Biochemist: The target is a bacterial rubrerythrin family protein: MMDIALSRITDQSIQLELNTAQLYFLFHRVFPEHKAFWWALHIEENNHAALIRSAREHFVPTGRFPTDLLSSRLRELEETNANILALTGKYQRTPPTEEDAFNAALGLEASIGEIHFQQFMDKEEGSSLHKIFQRLNRDDKNHASRIRAYMDRHGIPVREDGLSSGPG

The starting minibinder is: SEKEEREEFLKSLRKSIKKEVKKYIFNQLNIEDLDEEEKKDVKKSAKKIAKIIFEILKAEIELEEEEEEEEEEEQ

Here is the predicted structure of the unmutated complex.
């Protein structure tokens, strides 16, 4: 049976990936000239949500869920989710500029949940279980560096406030 | 045989996980908003995730069988 704290952390972590995926899908629709870029990030965030959910369904009952896959900072996860939802709502009402969208994405990739996921994926030590989860990251990792490189190639300025998620 | 029954179980499990994951991803998306290449990408994602989960479960089953055999032989 899943511990209550693990259950809440897992729910917020899945929601973080889904909320981020939804924001990137919005950008995919708003910027047809960058459609493929935003679609790739969107599907990768959905993959992360689906992986966490499947891992919960199949490994929590056996006590084998890799708890270090997820951040233990529940309040920060909740705050990040609220910020993503607020940002998505804002941009649904008033579509972002190109500069706004890319800098918002860069800030989200610096959030506590995304940084923790990246650290898990970068571990060189680990069980067979860690290595299997890391296989997914081989295709999906370094979103922040991919966003920066894309912005540089397209002349989109990086803002200093876009490099940090900031507190709510 | 016992081996054949286990292999059929594992094959069925992998297929079930793939179906579950595909349904989950499509439920997060509005299918009507996706073109055909995007739908293919979702199906590839479901297959990839199902393989990962299946490989972990298979390895755990095989490890448990080896431990049980070692304990019986040491008695």
């Amino acid at each position: 049976m899943m511990d209550i704290a693990l259950s809440r952390i897992t729910d917020q972590s899945i929601q973080l990936e889904l909320n981020t995926a939804q924001l990137y899908f919005l950008f995919h629709r708003v910027f047809p000239e960058h459609k493929a870029f935003w679609w790739a990030l969107h599907i990768e965030e959905n993959n992360h949500a689906a992986l966490i959910r499947s891992a919960r369904e199949h490994f929590v009952p056996t006590g084998r869920f890799p708890t270090d896959l997820l951040s233990s900072r529940l309040r920060e996860l909740e705050e990040t989710n609220a910020n993503i939802l607020a940002l998505t709502g804002k941009y649904q009402r008033t579509p972002p500029t190109e500069e706004d969208a890319f800098n918002a994405a860069l800030g989200l990739e610096a959030s506590i949940g995304e940084i923790h996921f990246q650290q898990f994926m970068d571990k060189e030590e680990g069980s067979s279980l860690h290595k299997i989860f890391q296989r997914l990251n081989r295709d999906d990792k370094n979103h922040a560096s991919r966003i920066r490189a894309y912005m540089d190639r397209h002349g989109i300025p990086v803002r200093e406030d876009g490099l940090s998620s900031g507190p709510g | 045989s016992e081996k054949e029954e286990r292999e059929e179980f594992l094959k069925s499990l992998r297929k079930s996980i793939k179906k579950e994951v595909k349904k989950y991803i499509f439920n997060q998306l509005n299918i009507e908003d996706l073109d055909e290449e995007e739908k293919k990408d979702v199906k590839k994602s479901a297959k990839k995730i199902a393989k990962i989960i299946f490989e972990i479960l298979k390895a755990e089953i095989e490890l448990e069988e080896e431990e049980e055999e070692e304990e019986e032989e040491e008695q």

How does it sit?

Structural biologist: Two helices and their connecting loop lie against the target's helices. On the binder's first helix, Y24 rests against target A49, A50 and R53. Along the second, E38 and D41 meet target W39, I49 meets target N47, and L57 reaches target F59. All structures and binding effects here are computed estimates, untested by experiment.

Biochemist: With that as the baseline, what's the likely effect of the binder mutations I17->Y/K48->I/E60->K?

Structural biologist: Likely a loss in binding. In the baseline, I17 leans on target H58, K48 forms a salt bridge with target D139, and E60 grazes target R64. The variant cannot be placed reliably. Removing a charge pair and putting lysine near arginine could both contribute.

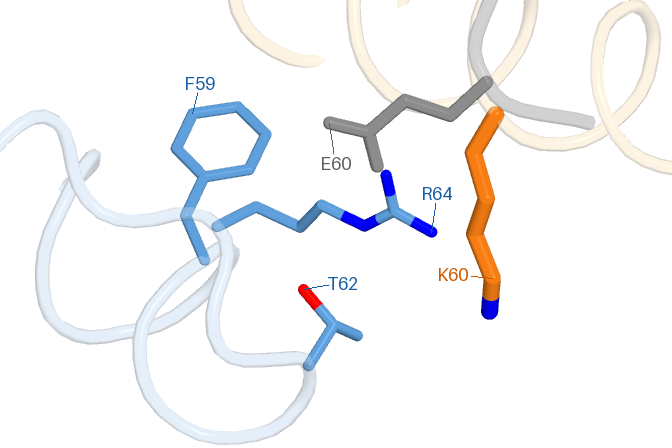
E60->K overlaid on the earlier pose, with the old side chain gray, the new one orange, and target F59, T62 and R64 blue. The close-ups each come from a single predicted structure, whose polar contacts are dashed; the text goes by what most predictions agree on, which may be fewer bonds.

Biochemist: True or false: with Q28->Y/E38->W, the binder no longer binds as well as the baseline.

Structural biologist: True, it is predicted to bind far less well. Binder Q28 touches target L18, while E38 hydrogen-bonds to target H28. No dependable arrangement emerges afterward, perhaps because the aromatic rings crowd these sites or that bond is lost.

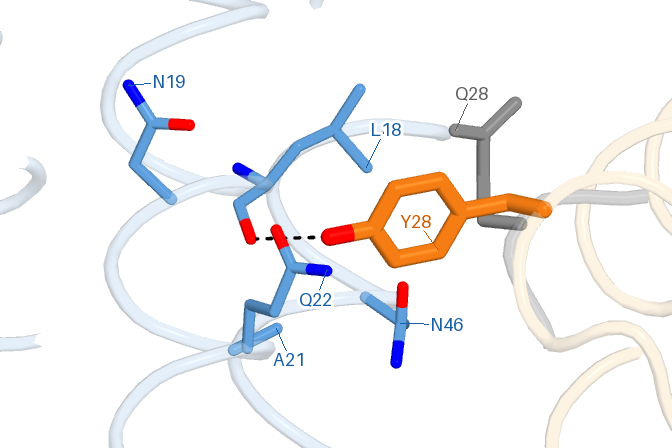
Q28->Y beside target L18, Q22 and N46.

Biochemist: Will V42->A/A59->E let the binder engage the target more strongly?

Structural biologist: Yes, far more strongly in the prediction, and this becomes the baseline. On the second helix, V42 presses against target W39, whereas alanine only brushes target I43. Binder position 59 has no steady contact either way. Binder I53 gains target A55, while L34 loses target F25 and E55 loses target R135. A smaller residue may let the helix settle, but the contacts don't explain so large a gain.

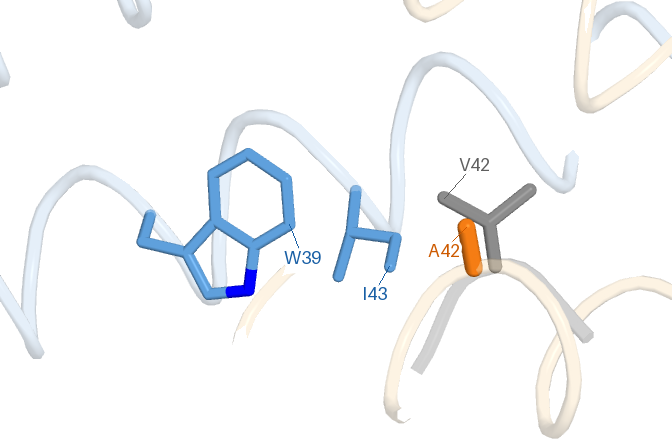
V42->A beside target W39 and I43.

Biochemist: Rate I49->Y/E55->G/E60->D as positive, negative or null for affinity.

Structural biologist: Strongly negative, most likely. Binder I49 nestles against target N47, A50 and L51, while E55 and E60 make little contact. The variant's placement is uncertain. Tyrosine may be too bulky there, and glycine may destabilize the second helix.

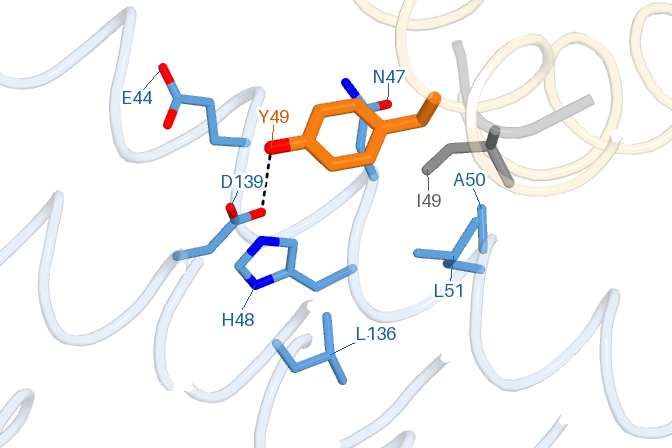
I49->Y among target N47, A50, L51 and L136.

Biochemist: Is Q28->N/L29->M expected to enhance or reduce affinity?

Structural biologist: Expected to enhance it, so both first-helix mutations are kept. N28 retains target L18 but gives up glutamine's hydrogen bonds to target R53 and the N46 backbone. M29 keeps target I43 and N46 and trades H42 for W39. Flexible methionine may fit that hydrophobic surface better, though the two effects cannot be separated.

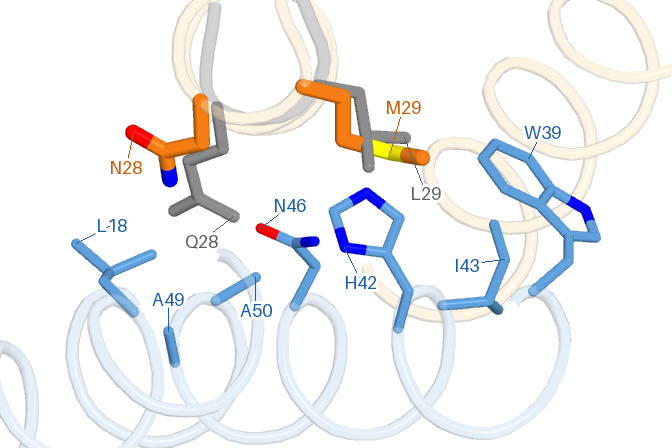
Q28->N/L29->M with target L18, W39, I43 and N46.

Biochemist: Should N28->L/I49->R be considered a downgrade from the baseline?

Structural biologist: Yes, a large predicted downgrade, with no trustworthy bound structure. Binder N28 normally meets target L18, and I49 meets target N47 and A50. I suspect that burying arginine's charge is costly, although leucine may contribute.

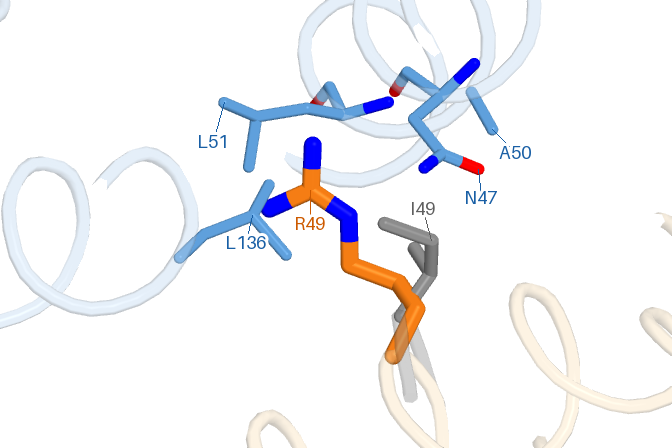
I49->R overlaid on the earlier pose, near target N47, A50 and L51.

Biochemist: What's the likely effect of M29->Q/D41->T?

Structural biologist: Likely a large loss in binding. Binder position 29 leaves target W39, I43 and N46 for F25. T41 keeps target I43 but lacks aspartate's hydrogen bond to target W39. The binder shifts, and its first helix loses contacts with target L18, A50 and H58, suggesting that the grip around W39 helps align it.

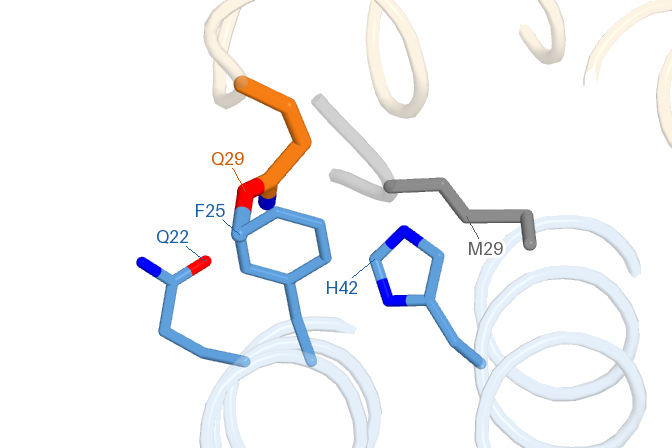
M29->Q with the old binder overlaid on the new pose, near target Q22, F25 and H42.

Biochemist: True or false: L57->D/E60->K binds less well than the baseline.

Structural biologist: True, far less well by prediction. Binder L57 lies against target H58 and F59, and E60 now pairs with target R64. The variant finds no convincing fit, plausibly because aspartate suits those rings poorly and lysine turns attraction into repulsion.

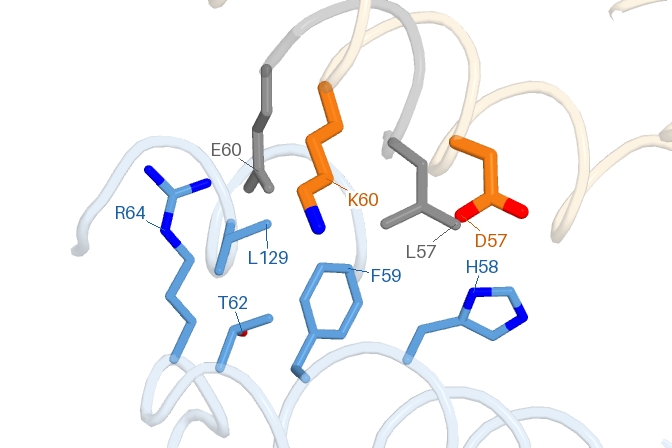
L57->D/E60->K beside target H58, F59 and R64.

Biochemist: Will Y24->F/I52->E make the binder hold on more strongly?

Structural biologist: No, about as strongly as modelled, so the baseline stays. F24 keeps target A50 and R53 and adds L18 and A49. Binder position 52 swaps packing against target L136 for a salt bridge with target R135. Contacts come and go elsewhere too, so gains and losses may cancel.

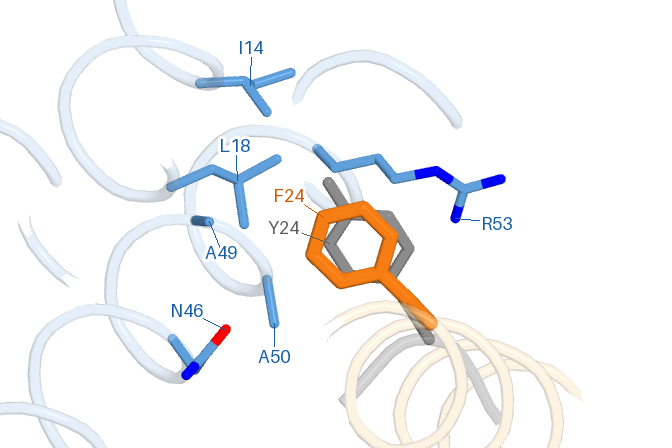
Y24->F among target L18, A49, A50 and R53.

Biochemist: How would you rate M29->Q/E38->D for affinity?

Structural biologist: Strongly negative, most likely, and the new contacts are unresolved. Binder M29 and E38 both touch target W39, and E38 also bonds to target H28 and R29. Aspartate keeps the charge but may lack the reach, while glutamine is more polar than methionine.

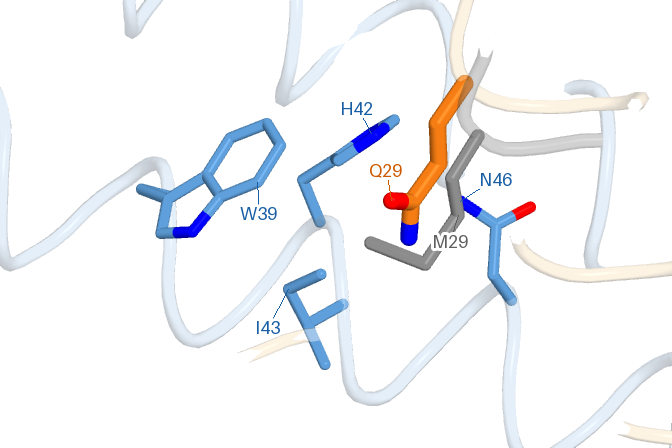
M29->Q beside target W39, H42, I43 and N46.

Biochemist: Is N28->D/L34->F/I56->M expected to be affinity-enhancing or affinity-reducing?

Structural biologist: Expected to be reducing. Yet each position keeps its partners: D28 adds a salt bridge with target R53, F34 in the loop adds target F25, and M56 adds target F133. These contacts don't explain the loss.

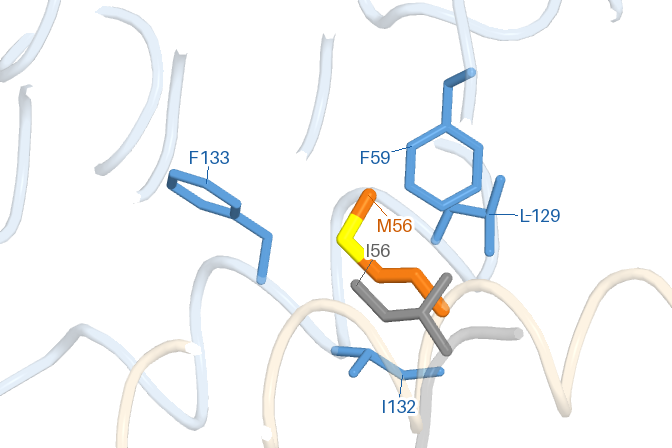
I56->M among target F59, I132 and F133.

Biochemist: Should we consider M29->I/L34->I a downgrade?

Structural biologist: No, essentially a lateral move in predicted binding, and it isn't kept. I29 loses methionine's contact with target W39 and only skims H42, I43 and N46. Binder I34 keeps target W39 and, along with binder N30 and D33, picks up target F25, which may compensate.

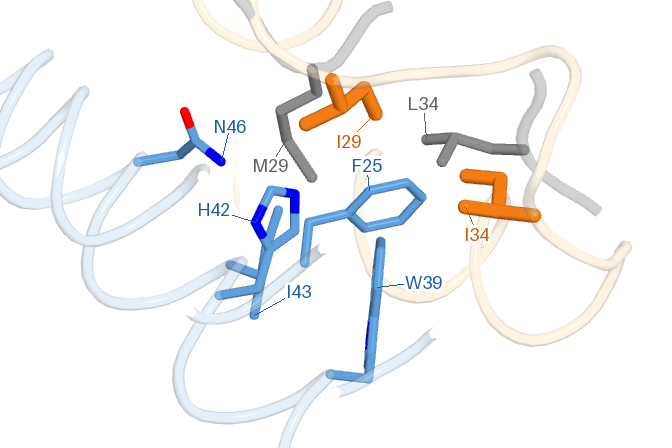
M29->I/L34->I with target F25, W39 and I43.

Biochemist: What's the likely effect of I52->E/E60->N/L63->E?

Structural biologist: Likely a gain in binding, making this the baseline. Along the second helix, E52 exchanges target L136 for a salt bridge with target R135. N60 gives up the bridge to target R64 and rests on target F59. Where L63 has no steady partner, E63 hydrogen-bonds to the side chain and backbone of target S128. Since I52->E also appears in a neutral variant, the other two may matter more, but neither is tested alone.

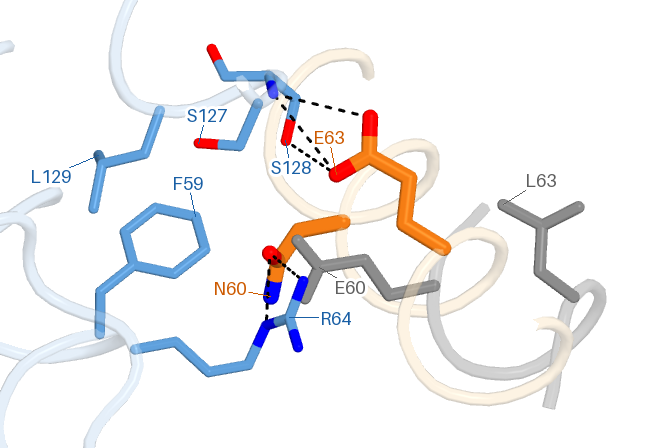
E60->N/L63->E near target F59, R64 and S128.

Biochemist: True or false: E38->T/E59->T/E67->Y weakens binding relative to that baseline.

Structural biologist: True, the expected loss is large. Binder E38 and E59 form salt bridges with target R29 and K131 respectively, while E67 just reaches target R64. The variant has no reliable docking position, possibly because these basic residues lose their acidic partners.

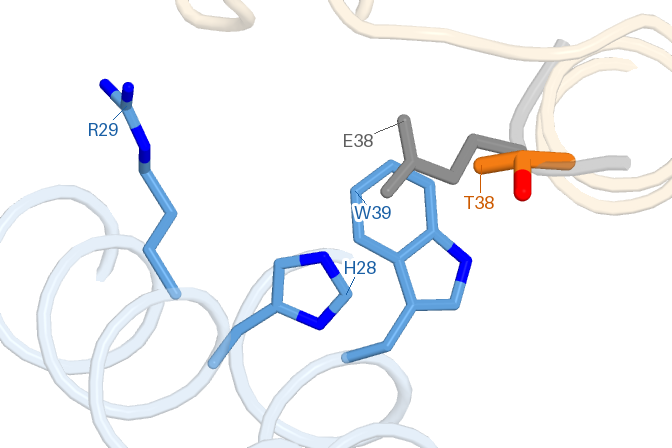
E38->T beside target H28, R29 and W39.

Biochemist: Will I49->K/E64->I let the binder engage more strongly?

Structural biologist: No, far less strongly, the predictions say. K49 keeps target N47 but loses L51, while binder position 64 touches target R64 either way. Binder S45 loses its hydrogen bond to target N47, and E52 its bridge to target R135. A charge at position 49 may unsettle this stretch of helix.

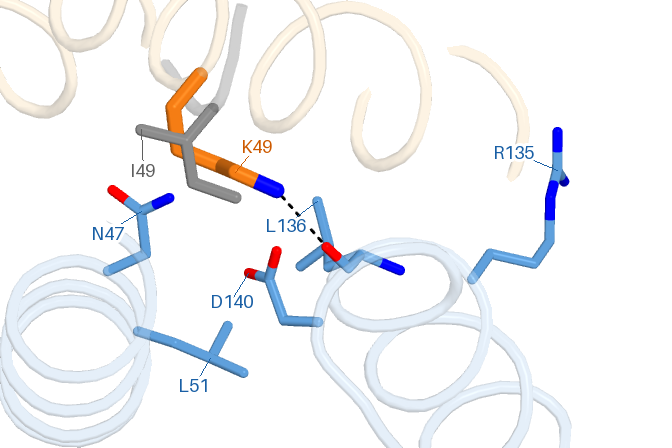
I49->K among target N47, L51 and R135.

Biochemist: Rate I56->Y/L57->V as positive, negative or null.

Structural biologist: Null for affinity, most likely, so the baseline stands. Y56 keeps target I132, adds target L51 and K131, and makes a backbone hydrogen bond to target S128. V57 meets target H58 and F59 as leucine does. This patch seems to accept different hydrophobic shapes.

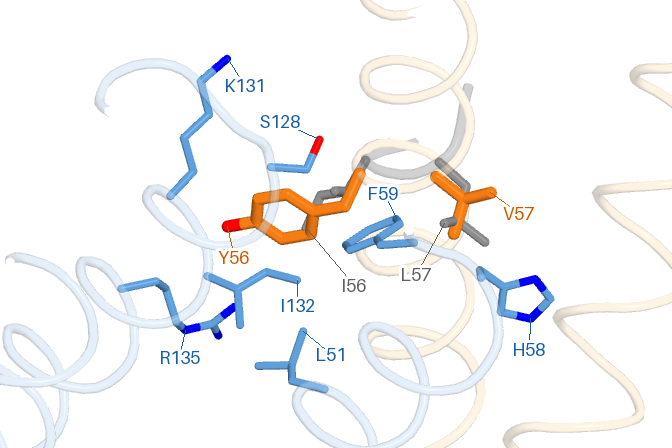
I56->Y/L57->V with target H58, F59, K131 and I132.

Biochemist: Which design comes out best overall?

Structural biologist: The one carrying Q28->N/L29->M/V42->A/I52->E/A59->E/E60->N/L63->E, predicted to bind far better than the start, with a confidently modelled interface.

Its sequence is: SEKEEREEFLKSLRKSIKKEVKKYIFNNMNIEDLDEEEKKDAKKSAKKIAKEIFEILKENIEEEEEEEEEEEEEQ

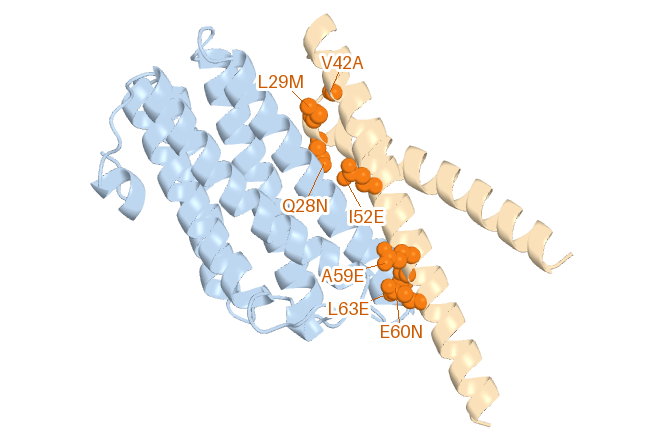
The final complex, with the target pale blue, the binder pale orange, and side chains that differ from the start as orange spheres.

Biochemist: So what does this target want from a binder?

Structural biologist: The mutations come in groups, so individual preferences are inferences. The predictions favor a hydrophobic middle: an aromatic ring at binder position 24, isoleucine at 49 against target N47 and L51, and largely nonpolar residues at 56 and 57 against target I132, H58 and F59. Around target W39, they favor methionine or an aliphatic residue at binder position 29, aspartate at 41 and probably a small residue at 42.

At the edges they favor glutamates: binder E38 for target H28 and R29, E52 for target R135, E59 for target K131, and E63 for target S128. They disfavor variants that put a charge or a large ring at binder position 49, glutamine at 29, aspartate at 57 or lysine at 60, and those that replace E38, even with aspartate.